# A nanobody against a cyanobacterial antitoxin domain

The target is an antitoxin Xre/MbcA/ParS-like toxin-binding domain-containing protein from Cyanobacteriota, possibly just one domain of it. Its site combines largely hydrophobic helical surfaces with more polar loops.

Target sequence: MVLLKAVRRAGEELGLKPQEIDQAIGKRARYSSSERLPKGNNRNFVRQMKVQIQSSMDPHTQQMMIASVLRLHRSLSALVGGDITLMRHWMATANRHTGGVPREQLQDPGQLVKLVQYLDAMRGRP

Starting nanobody: QVQLVESGGGLVQPGGSLRLSCVDSRSIARASDMNWYRQAPGKERELVAALTIDGRTDYADSVKGRFTISRDNAKNTVYLQMRDLKPEDTAVYYCNLGLLGSVDSLPWGQGTQVTVSS

The predicted pose of the binder on its target:
């Protein structure tokens, strides 16, 4: 829950819509198992919905995506001195070194890892 | 707000030299692709020189061998050394940063005028 709030806040600062960040981390809706249903027909429906939400991405990949978005945000913020306007510009602009638009690349696990690696390499430059 | 300040322009005779400077107020130049553009009256702005983050340079054919782009990361400054200047080099020169590899730029500065006249 704390990490979910943190990653959604980071996504907002990166200029992502709430739906975009939720899609990237495998969350389509804020659906919890604490919701109670009457005995009967709806029990299988709620179980299937919970599995769909959780199974859109396996738990290890989901944790990797959350950690990667948080690291992307931290690394980008450090490089631009916390300037949200510059962060959003970078996310929304085609990039000759990453080979695409970071906001779009973020949705793919492999490309997101490459974005993080790129930004971390820039932080290490003299 | 990021601002780029160009300087070093002036009036010079054909065959002369000038060194243009571009100072980055937010100190992001070391993490950016660097470009110099120029715009002559009535013409579109054109790329003159580029220096990528990894040090690769590229030049417009019209200035190859005469212009050299470089940077000093300690001063957050990008230079355009211009030699053997010709009347057709007369233009306002602008620097531009591709932030962390972005293909489009931060806001343009006011530029610096270079006039080559006998």
């Amino acid at each position: 829950m704390v990490l979910l709030k943190a990653v959604r806040r980071a996504g907002e600062e990166l200029g992502l819509k709430p739906q975009e960040i939720d899609q990237a981390i495998g969350k389509r809706a804020r659906y919890s198992s604490s919701e109670r249903l009457p005995k009967g027909n709806n029990r299988n429906f709620v179980r299937q919905m919970k599995v769909q939400i959780q199974s859109s991405m396996d738990p290890h990949t989901q944790q990797m995506m959350i950690a990667s978005v948080l690291r992307l945000h931290r690394s980008l913020s450090a490089l631009v001195g916390g300037d949200i306007t510059l962060m959003r510009h970078w996310m929304a602009t085609a990039n000759r070194h990453t080979g695409g638009v970071p906001r779009e690349q973020l949705q793919d696990p492999g490309q997101l890892v490459k974005l993080v690696q790129y930004l971390d390499a820039m932080r290490g430059r003299p | 707000q990021v601002q780029l300040v160009e300087s070093g322009g002036g009036l010079v005779q054909p065959g002369g030299s000038l060194r243009l400077s571009c100072v980055d107020s937010r100190s992001i130049a070391r993490a950016s692709d660097m470009n110099w553009y120029r715009q002559a009256p009535g013409k579109e702005r054109e790329l003159v020189a580029a220096l990528t983050i990894d040090g690769r340079t590229d030049y417009a054919d019209s200035v190859k061998g005469r212009f050299t782009i470089s940077r000093d990361n300690a001063k957050n400054t990008v230079y355009l050394q211009m030699r053997d200047l010709k009347p057709e080099d007369t233009a306002v020169y602008y620097c531009n940063l591709g932030l962390l590899g972005s293909v489009d730029s931060l806001p343009w500065g006011q530029g610096t005028q270079v006039t080559v006249s006998s």

All structures and binding changes here are computed, and none is confirmed by measurement. Residues are numbered sequentially along each chain, without an antibody numbering scheme.

On the target, the helices contribute Leu79, Val80, Leu86, His89, Trp90, Tyr118 and Met122, while the loops present Thr93 through His97 and Arg125. The nanobody meets them mainly through its three binding loops, CDR1, CDR2 and CDR3. Each mutant is made from, and compared with, the best design so far.

## CDR1 beside the helices

Leucine in place of Ala31 is predicted to strengthen binding to the target. The alanine, in CDR1, has no lasting contact, whereas leucine reaches the target's Leu79. The longer side chain plausibly covers an exposed hydrophobic spot, outweighing the loss of contact between binder Leu99 and target Val80. This mutant becomes the best design so far.

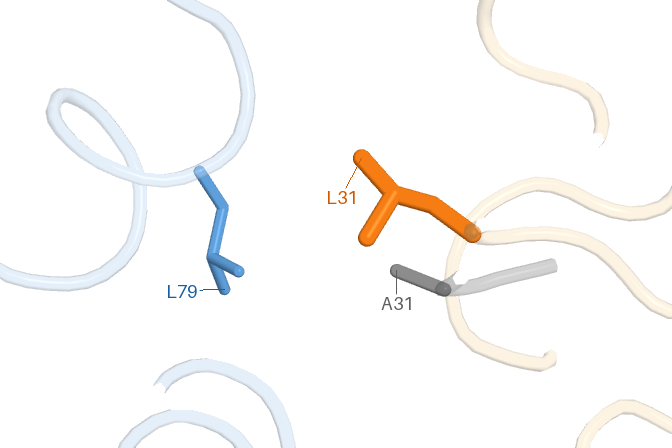
Leucine in place of Ala31 near the target's Leu79, with the old side chain gray, the new one orange and target residues blue, as in all close-ups. Here and below, any dashes link polar atoms that lie close in one sampled model; the text counts only contacts that most of the models share.

## CDR3 along the helical face

If the binder takes on serine in place of Asp104 and proline in place of Ser105, its engagement with the target is expected to be impaired. Asp104 has no consistent partner in the current design, and Ser104 only grazes the target's His89, Thr93 and Ala94. Proline loses the faint contact of Ser105 with His89 and Thr93, and binder Asp33 loses its hydrogen bond to target His97. Proline may constrain CDR3 awkwardly, though the two effects cannot be separated. Neither replacement is kept.

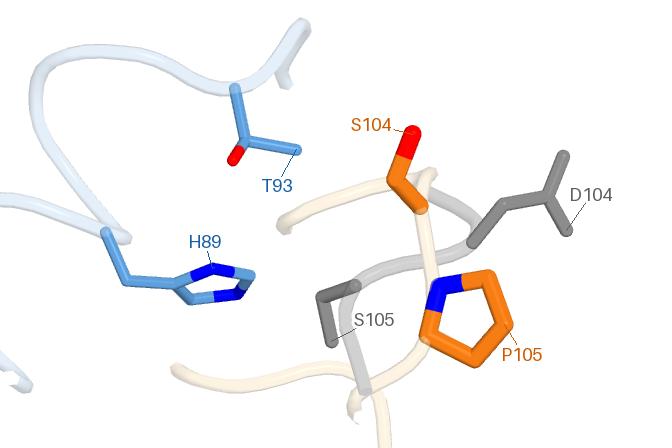
Serine at 104 and proline at 105, with the target's His89 and Thr93.

With tryptophan in place of Leu99 and leucine in place of Ser102, predicted binding goes down sharply. Tryptophan extends the contact at 99 from the target's Leu86 to Val80 and Trp90 as well. Leu102 keeps the serine's contact with target Thr93 and adds Trp90. These gains do not explain the result, although two larger side chains may crowd the loop. The pair is dropped.

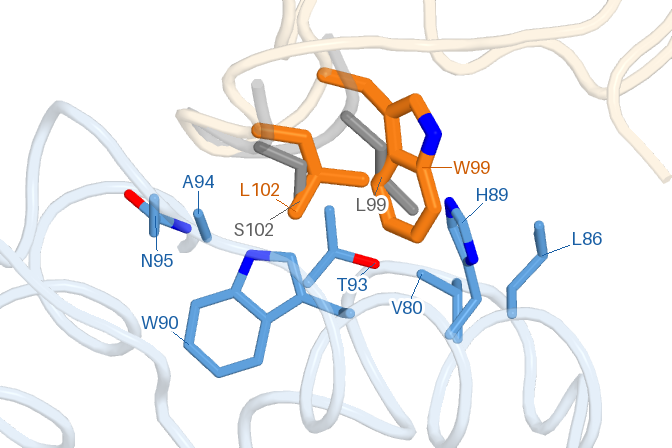
Tryptophan at 99 and leucine at 102, among target residues including Val80, Leu86, Trp90 and Thr93.

Predicted binding after tyrosine in place of Leu100: greatly reduced. This CDR3 leucine nestles against the target's Leu79, Trp90 and Met122, with backbone hydrogen bonding to Trp90, Asn95 and Tyr118. Tyrosine retains all of this and adds a hydrogen bond to the Leu79 backbone, but binder Leu31 loses touch with Leu79. The pocket seems to suit leucine's size and shape better than a long aromatic ring with a polar tip. Leu100 stays.

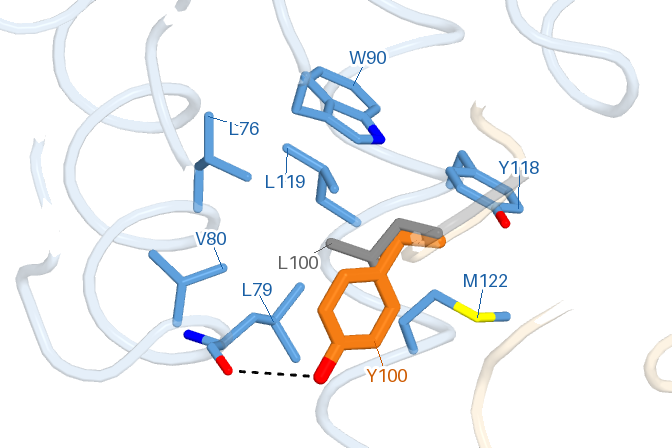
Tyrosine in place of Leu100, surrounded by target residues including Leu79, Trp90, Tyr118 and Met122.

## The arginine-bearing edge

The computed binding verdict for glutamate in place of Asp33 and tyrosine in place of Ile53: worsened. In CDR1, glutamate preserves the aspartate's salt bridge to target Arg96 and hydrogen bond to His97. In CDR2, tyrosine still lies against target Arg125 and reaches Met122, but the backbone hydrogen bond to Arg125 disappears. Binder Asp104 also gains contact with target Thr93. The contacts give no clear cause, and neither replacement is retained.

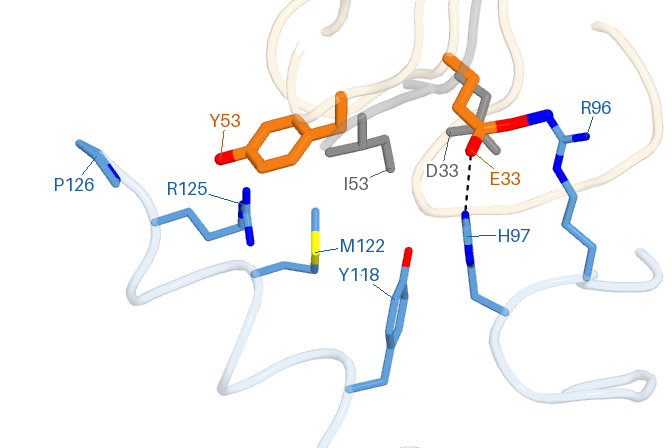
Glutamate at 33 and tyrosine at 53, near the target's Arg96, His97, Met122 and Arg125.

## The central pocket and the rim

Isoleucine in place of Leu100, with phenylalanine in place of Ser102, is predicted to weaken binding greatly. No reliable bound arrangement emerges, so the new contacts are unknown. Isoleucine branches closer to the backbone than leucine and may fit the target's Trp90 pocket poorly, while phenylalanine brings considerable bulk beside target Thr93. Either could be responsible, and both are discarded.

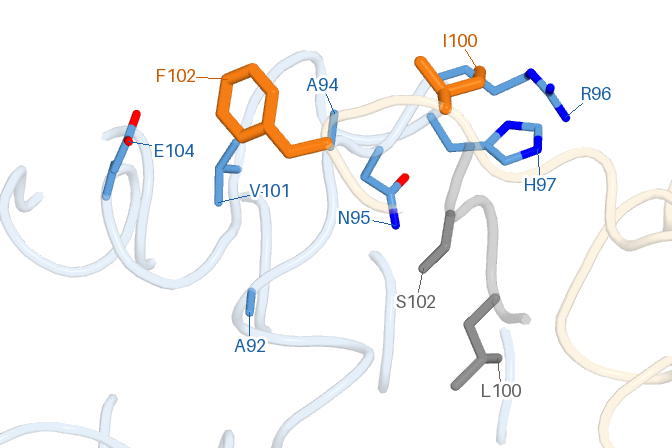
Isoleucine at 100 and phenylalanine at 102, laid onto the earlier design's pose, near target residues including Ala94, Asn95, Arg96 and His97.

If the binder takes on lysine in place of Arg26 and threonine in place of Leu100, the prediction is that its engagement will be severely impaired. Again the binder cannot be placed with confidence. Lysine keeps the positive charge with which Arg26, in CDR1, pairs with target Asp83. Threonine is smaller and more polar than leucine and would probably underfill the pocket, making it the likelier cause, though it is not tested alone. The best design so far stands.

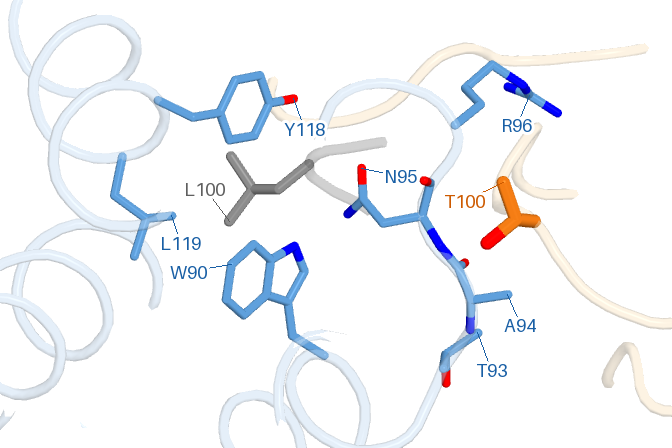
Threonine in place of Leu100, laid onto the earlier design's pose, near target residues including Trp90, Asn95 and Tyr118.

## The flanks of the binding loops

With lysine in place of Gly98 and serine in place of Asp104, predicted binding goes up. Neither residue at 98 makes a lasting target contact. Unlike the aspartate, Ser104 rests against target Thr93 and forms a backbone hydrogen bond with His89. Nearby, binder Leu99 gains the target's Val80 and Trp90, and binder Ser102 trades packing for a hydrogen bond to Thr93. The Arg26 salt bridge to target Asp83 and the Asp33 hydrogen bond to target His97 are lost.

CDR3 appears to settle more closely against the helices. Ser104 fared differently alongside Pro105, so its value may depend on its neighbors, and neither replacement earns sole credit. Both are carried forward.

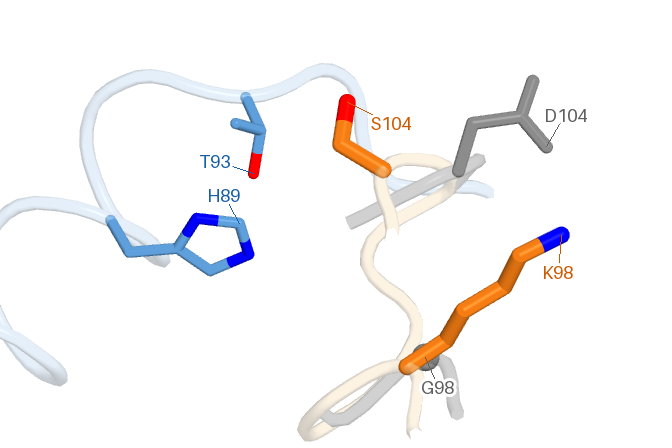
Lysine at 98 and serine at 104, with the target's His89 and Thr93.

Predicted binding after valine in place of Ala29 and leucine in place of Met34: improved. Neither CDR1 position holds a contact with the target before or after, but binder Arg30 gains a hydrogen bond to the backbone of target Arg125. The effect is presumably indirect, perhaps through internal packing that repositions the loop. Both join the best design so far.

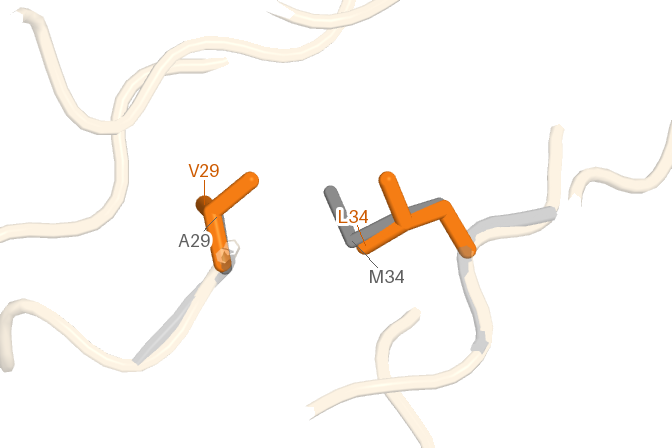
Valine at 29 and leucine at 34, with no target residue close enough to be drawn.

## CDR2 beside the target's tail

The computed binding verdict for arginine in place of Ile53: about steady. Arginine maintains the isoleucine's contact with target Met122, probably through the hydrocarbon part of its side chain, but loses the backbone hydrogen bond to Arg125. That bond therefore seems dispensable, and its loss alone is unlikely to explain the earlier Glu33 and Tyr53 mutant. Ile53 is retained.

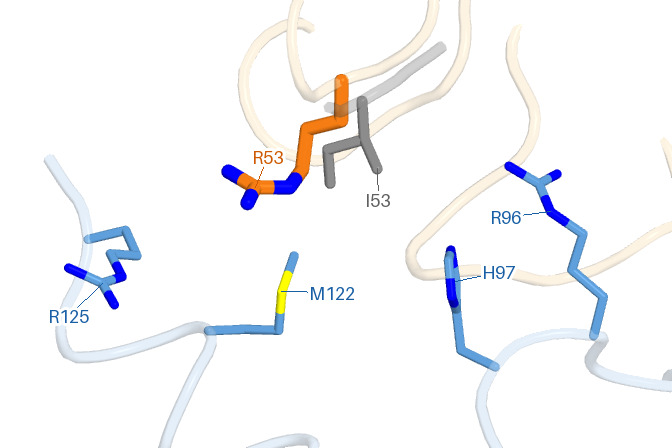
Arginine in place of Ile53, near the target's Arg96, His97, Met122 and Arg125.

## The hydrophobic face and adjoining loop

Asparagine in place of Leu99, with alanine in place of Val103, is predicted to weaken binding greatly. Leu99 lies across the target's Val80, Leu86 and Trp90, whereas asparagine only brushes Val80 and Trp90. Alanine preserves the valine's packing and backbone-to-backbone hydrogen bond with target Ala94. Binder Ser102 and Ser104 also lose their hydrogen bond and packing, respectively, with target Thr93. A polar amide on a hydrophobic patch is the more obvious suspect, but it is not isolated. The mutant is set aside.

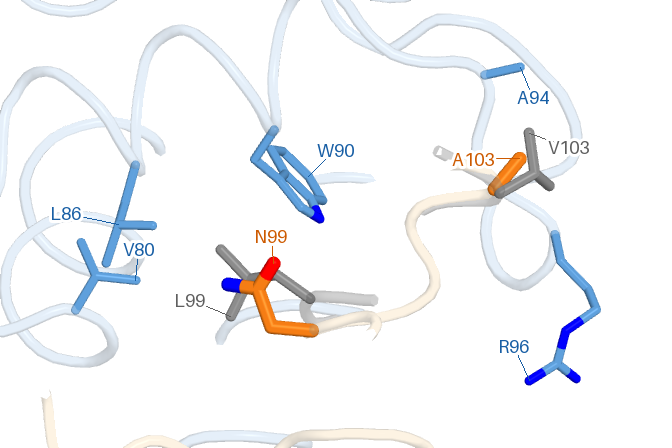
Asparagine at 99 and alanine at 103, near the target's Val80, Leu86, Trp90, Ala94 and Arg96.

If the binder takes on lysine in place of Leu100 and methionine in place of Ser102, its engagement is expected to be severely impaired. The modelled complex is too uncertain to assign contacts. Lysine would bring a charge into the hydrophobic pocket, and methionine lacks the hydroxyl that serine can offer target Thr93. Both may contribute, and neither is kept.

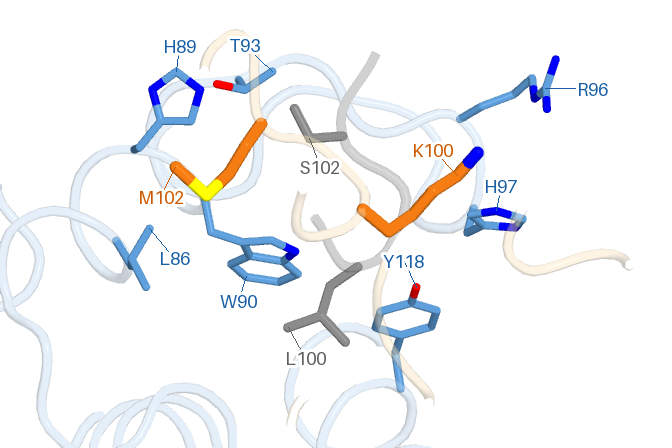
Lysine at 100 and methionine at 102, near target residues including Trp90, Thr93 and Tyr118.

With asparagine in place of Ile28 and serine in place of Arg30, predicted binding goes down steeply. In CDR1, Ile28 sits against target Leu86, while asparagine merely skims Leu79. The short serine loses the arginine's hydrogen bond to the target's Arg125 backbone. Binder Arg26 leaves Leu86 and regains its salt bridge to target Asp83, and CDR3 shifts too, with Leu99 losing target Trp90. CDR1 seems to lose support on both sides, so Ile28 and Arg30 stay.

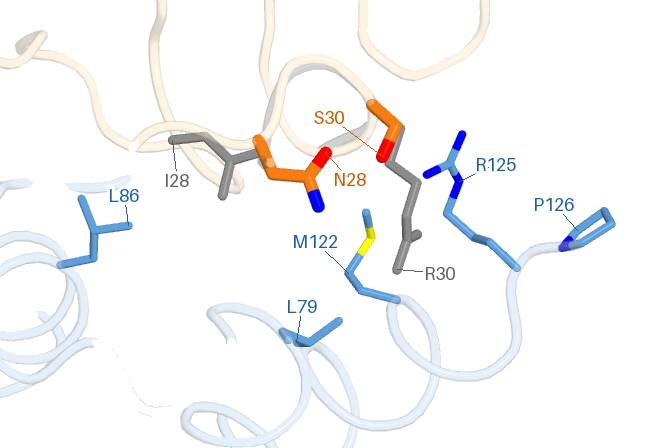
Asparagine at 28 and serine at 30, near target residues including Leu79, Leu86 and Arg125.

Predicted binding after isoleucine in place of Leu100 and serine in place of Gly101: greatly reduced. No trustworthy placement is found. Gly101 ordinarily bonds backbone to backbone with target Arg96, possibly in a conformation that a side chain would hinder. Isoleucine at 100 is shared with an earlier mutant that fared similarly, which casts suspicion on it without clearing the serine. Both are left out.

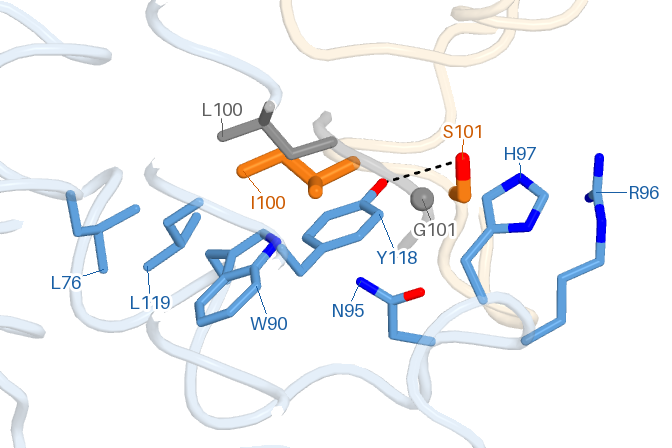
Isoleucine at 100 and serine at 101, near target residues including Trp90, Asn95, Arg96 and Tyr118.

The computed binding verdict for leucine in place of Ser104 and valine in place of Leu106: worsened. Leu104 keeps the serine's backbone hydrogen bond to target His89 and its contact with Thr93. The shorter Val106 hardly reaches target Leu86 and His89, both of which Leu106 covers, and binder Ser102 reverts from hydrogen bonding to packing against Thr93. Lost reach at 106 is a plausible cause, though untested alone. Neither replacement is adopted.

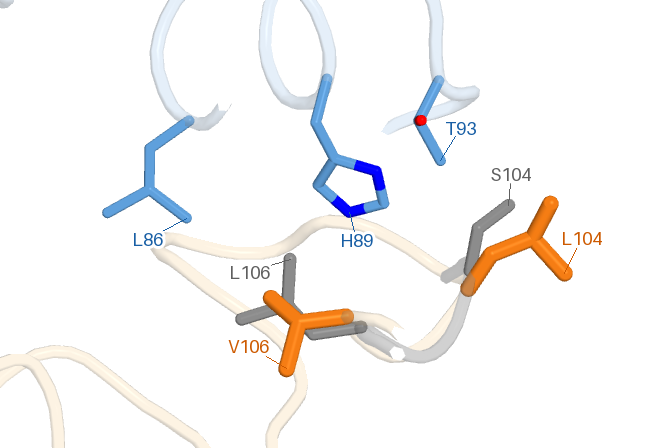
Leucine at 104 and valine at 106, with the target's Leu86, His89 and Thr93.

## What the target asks of a binder

The best design overall carries Val29, Leu31, Leu34, Lys98 and Ser104. It is predicted to bind far better than the starting nanobody, with a confidently modelled interface.

Final nanobody: QVQLVESGGGLVQPGGSLRLSCVDSRSIVRLSDLNWYRQAPGKERELVAALTIDGRTDYADSVKGRFTISRDNAKNTVYLQMRDLKPEDTAVYYCNLKLLGSVSSLPWGQGTQVTVSS

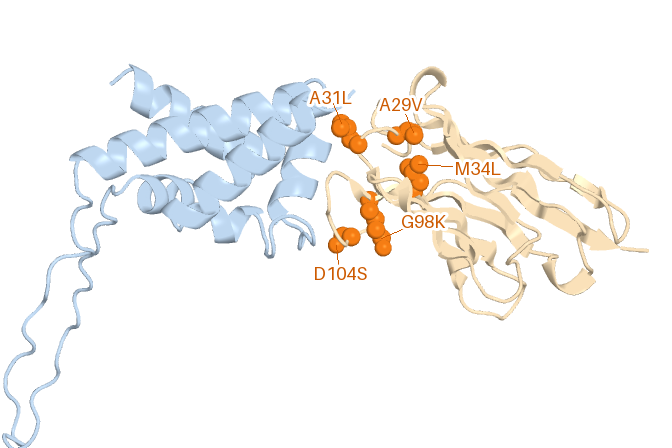
The whole final complex, with the target pale blue, the binder pale orange and the side chains that differ from the start as orange spheres.

The predictions favor well-fitted aliphatic side chains on the target's helices. Binder Leu100 fills the pocket of Leu79, Trp90 and Met122, and every mutant that changes it fares far worse. Around it, Leu99 spans Val80, Leu86 and Trp90, Leu31 covers Leu79, and Ile28 and Leu106 meet Leu86.

Along the target's loops, the predictions favor backbone pairing through binder Gly101 and Val103, with small polar serines at 102 and 104 beside Thr93. Binder Asp33 supplies a negative charge for Arg96, and Arg30 reaches the Arg125 backbone. Position 53 accepts isoleucine or arginine against Met122, and the salt bridge to target Asp83 appears optional. Val29, Leu34 and Lys98 come with improved designs without touching the target.

The predictions argue against aromatic, polar or beta-branched residues at 100. With less certainty, since these replacements come in pairs, they also disfavor tryptophan at 99, polar residues at 28 or 99, bulk at 102, proline at 105 and shorter side chains at 30 or 106.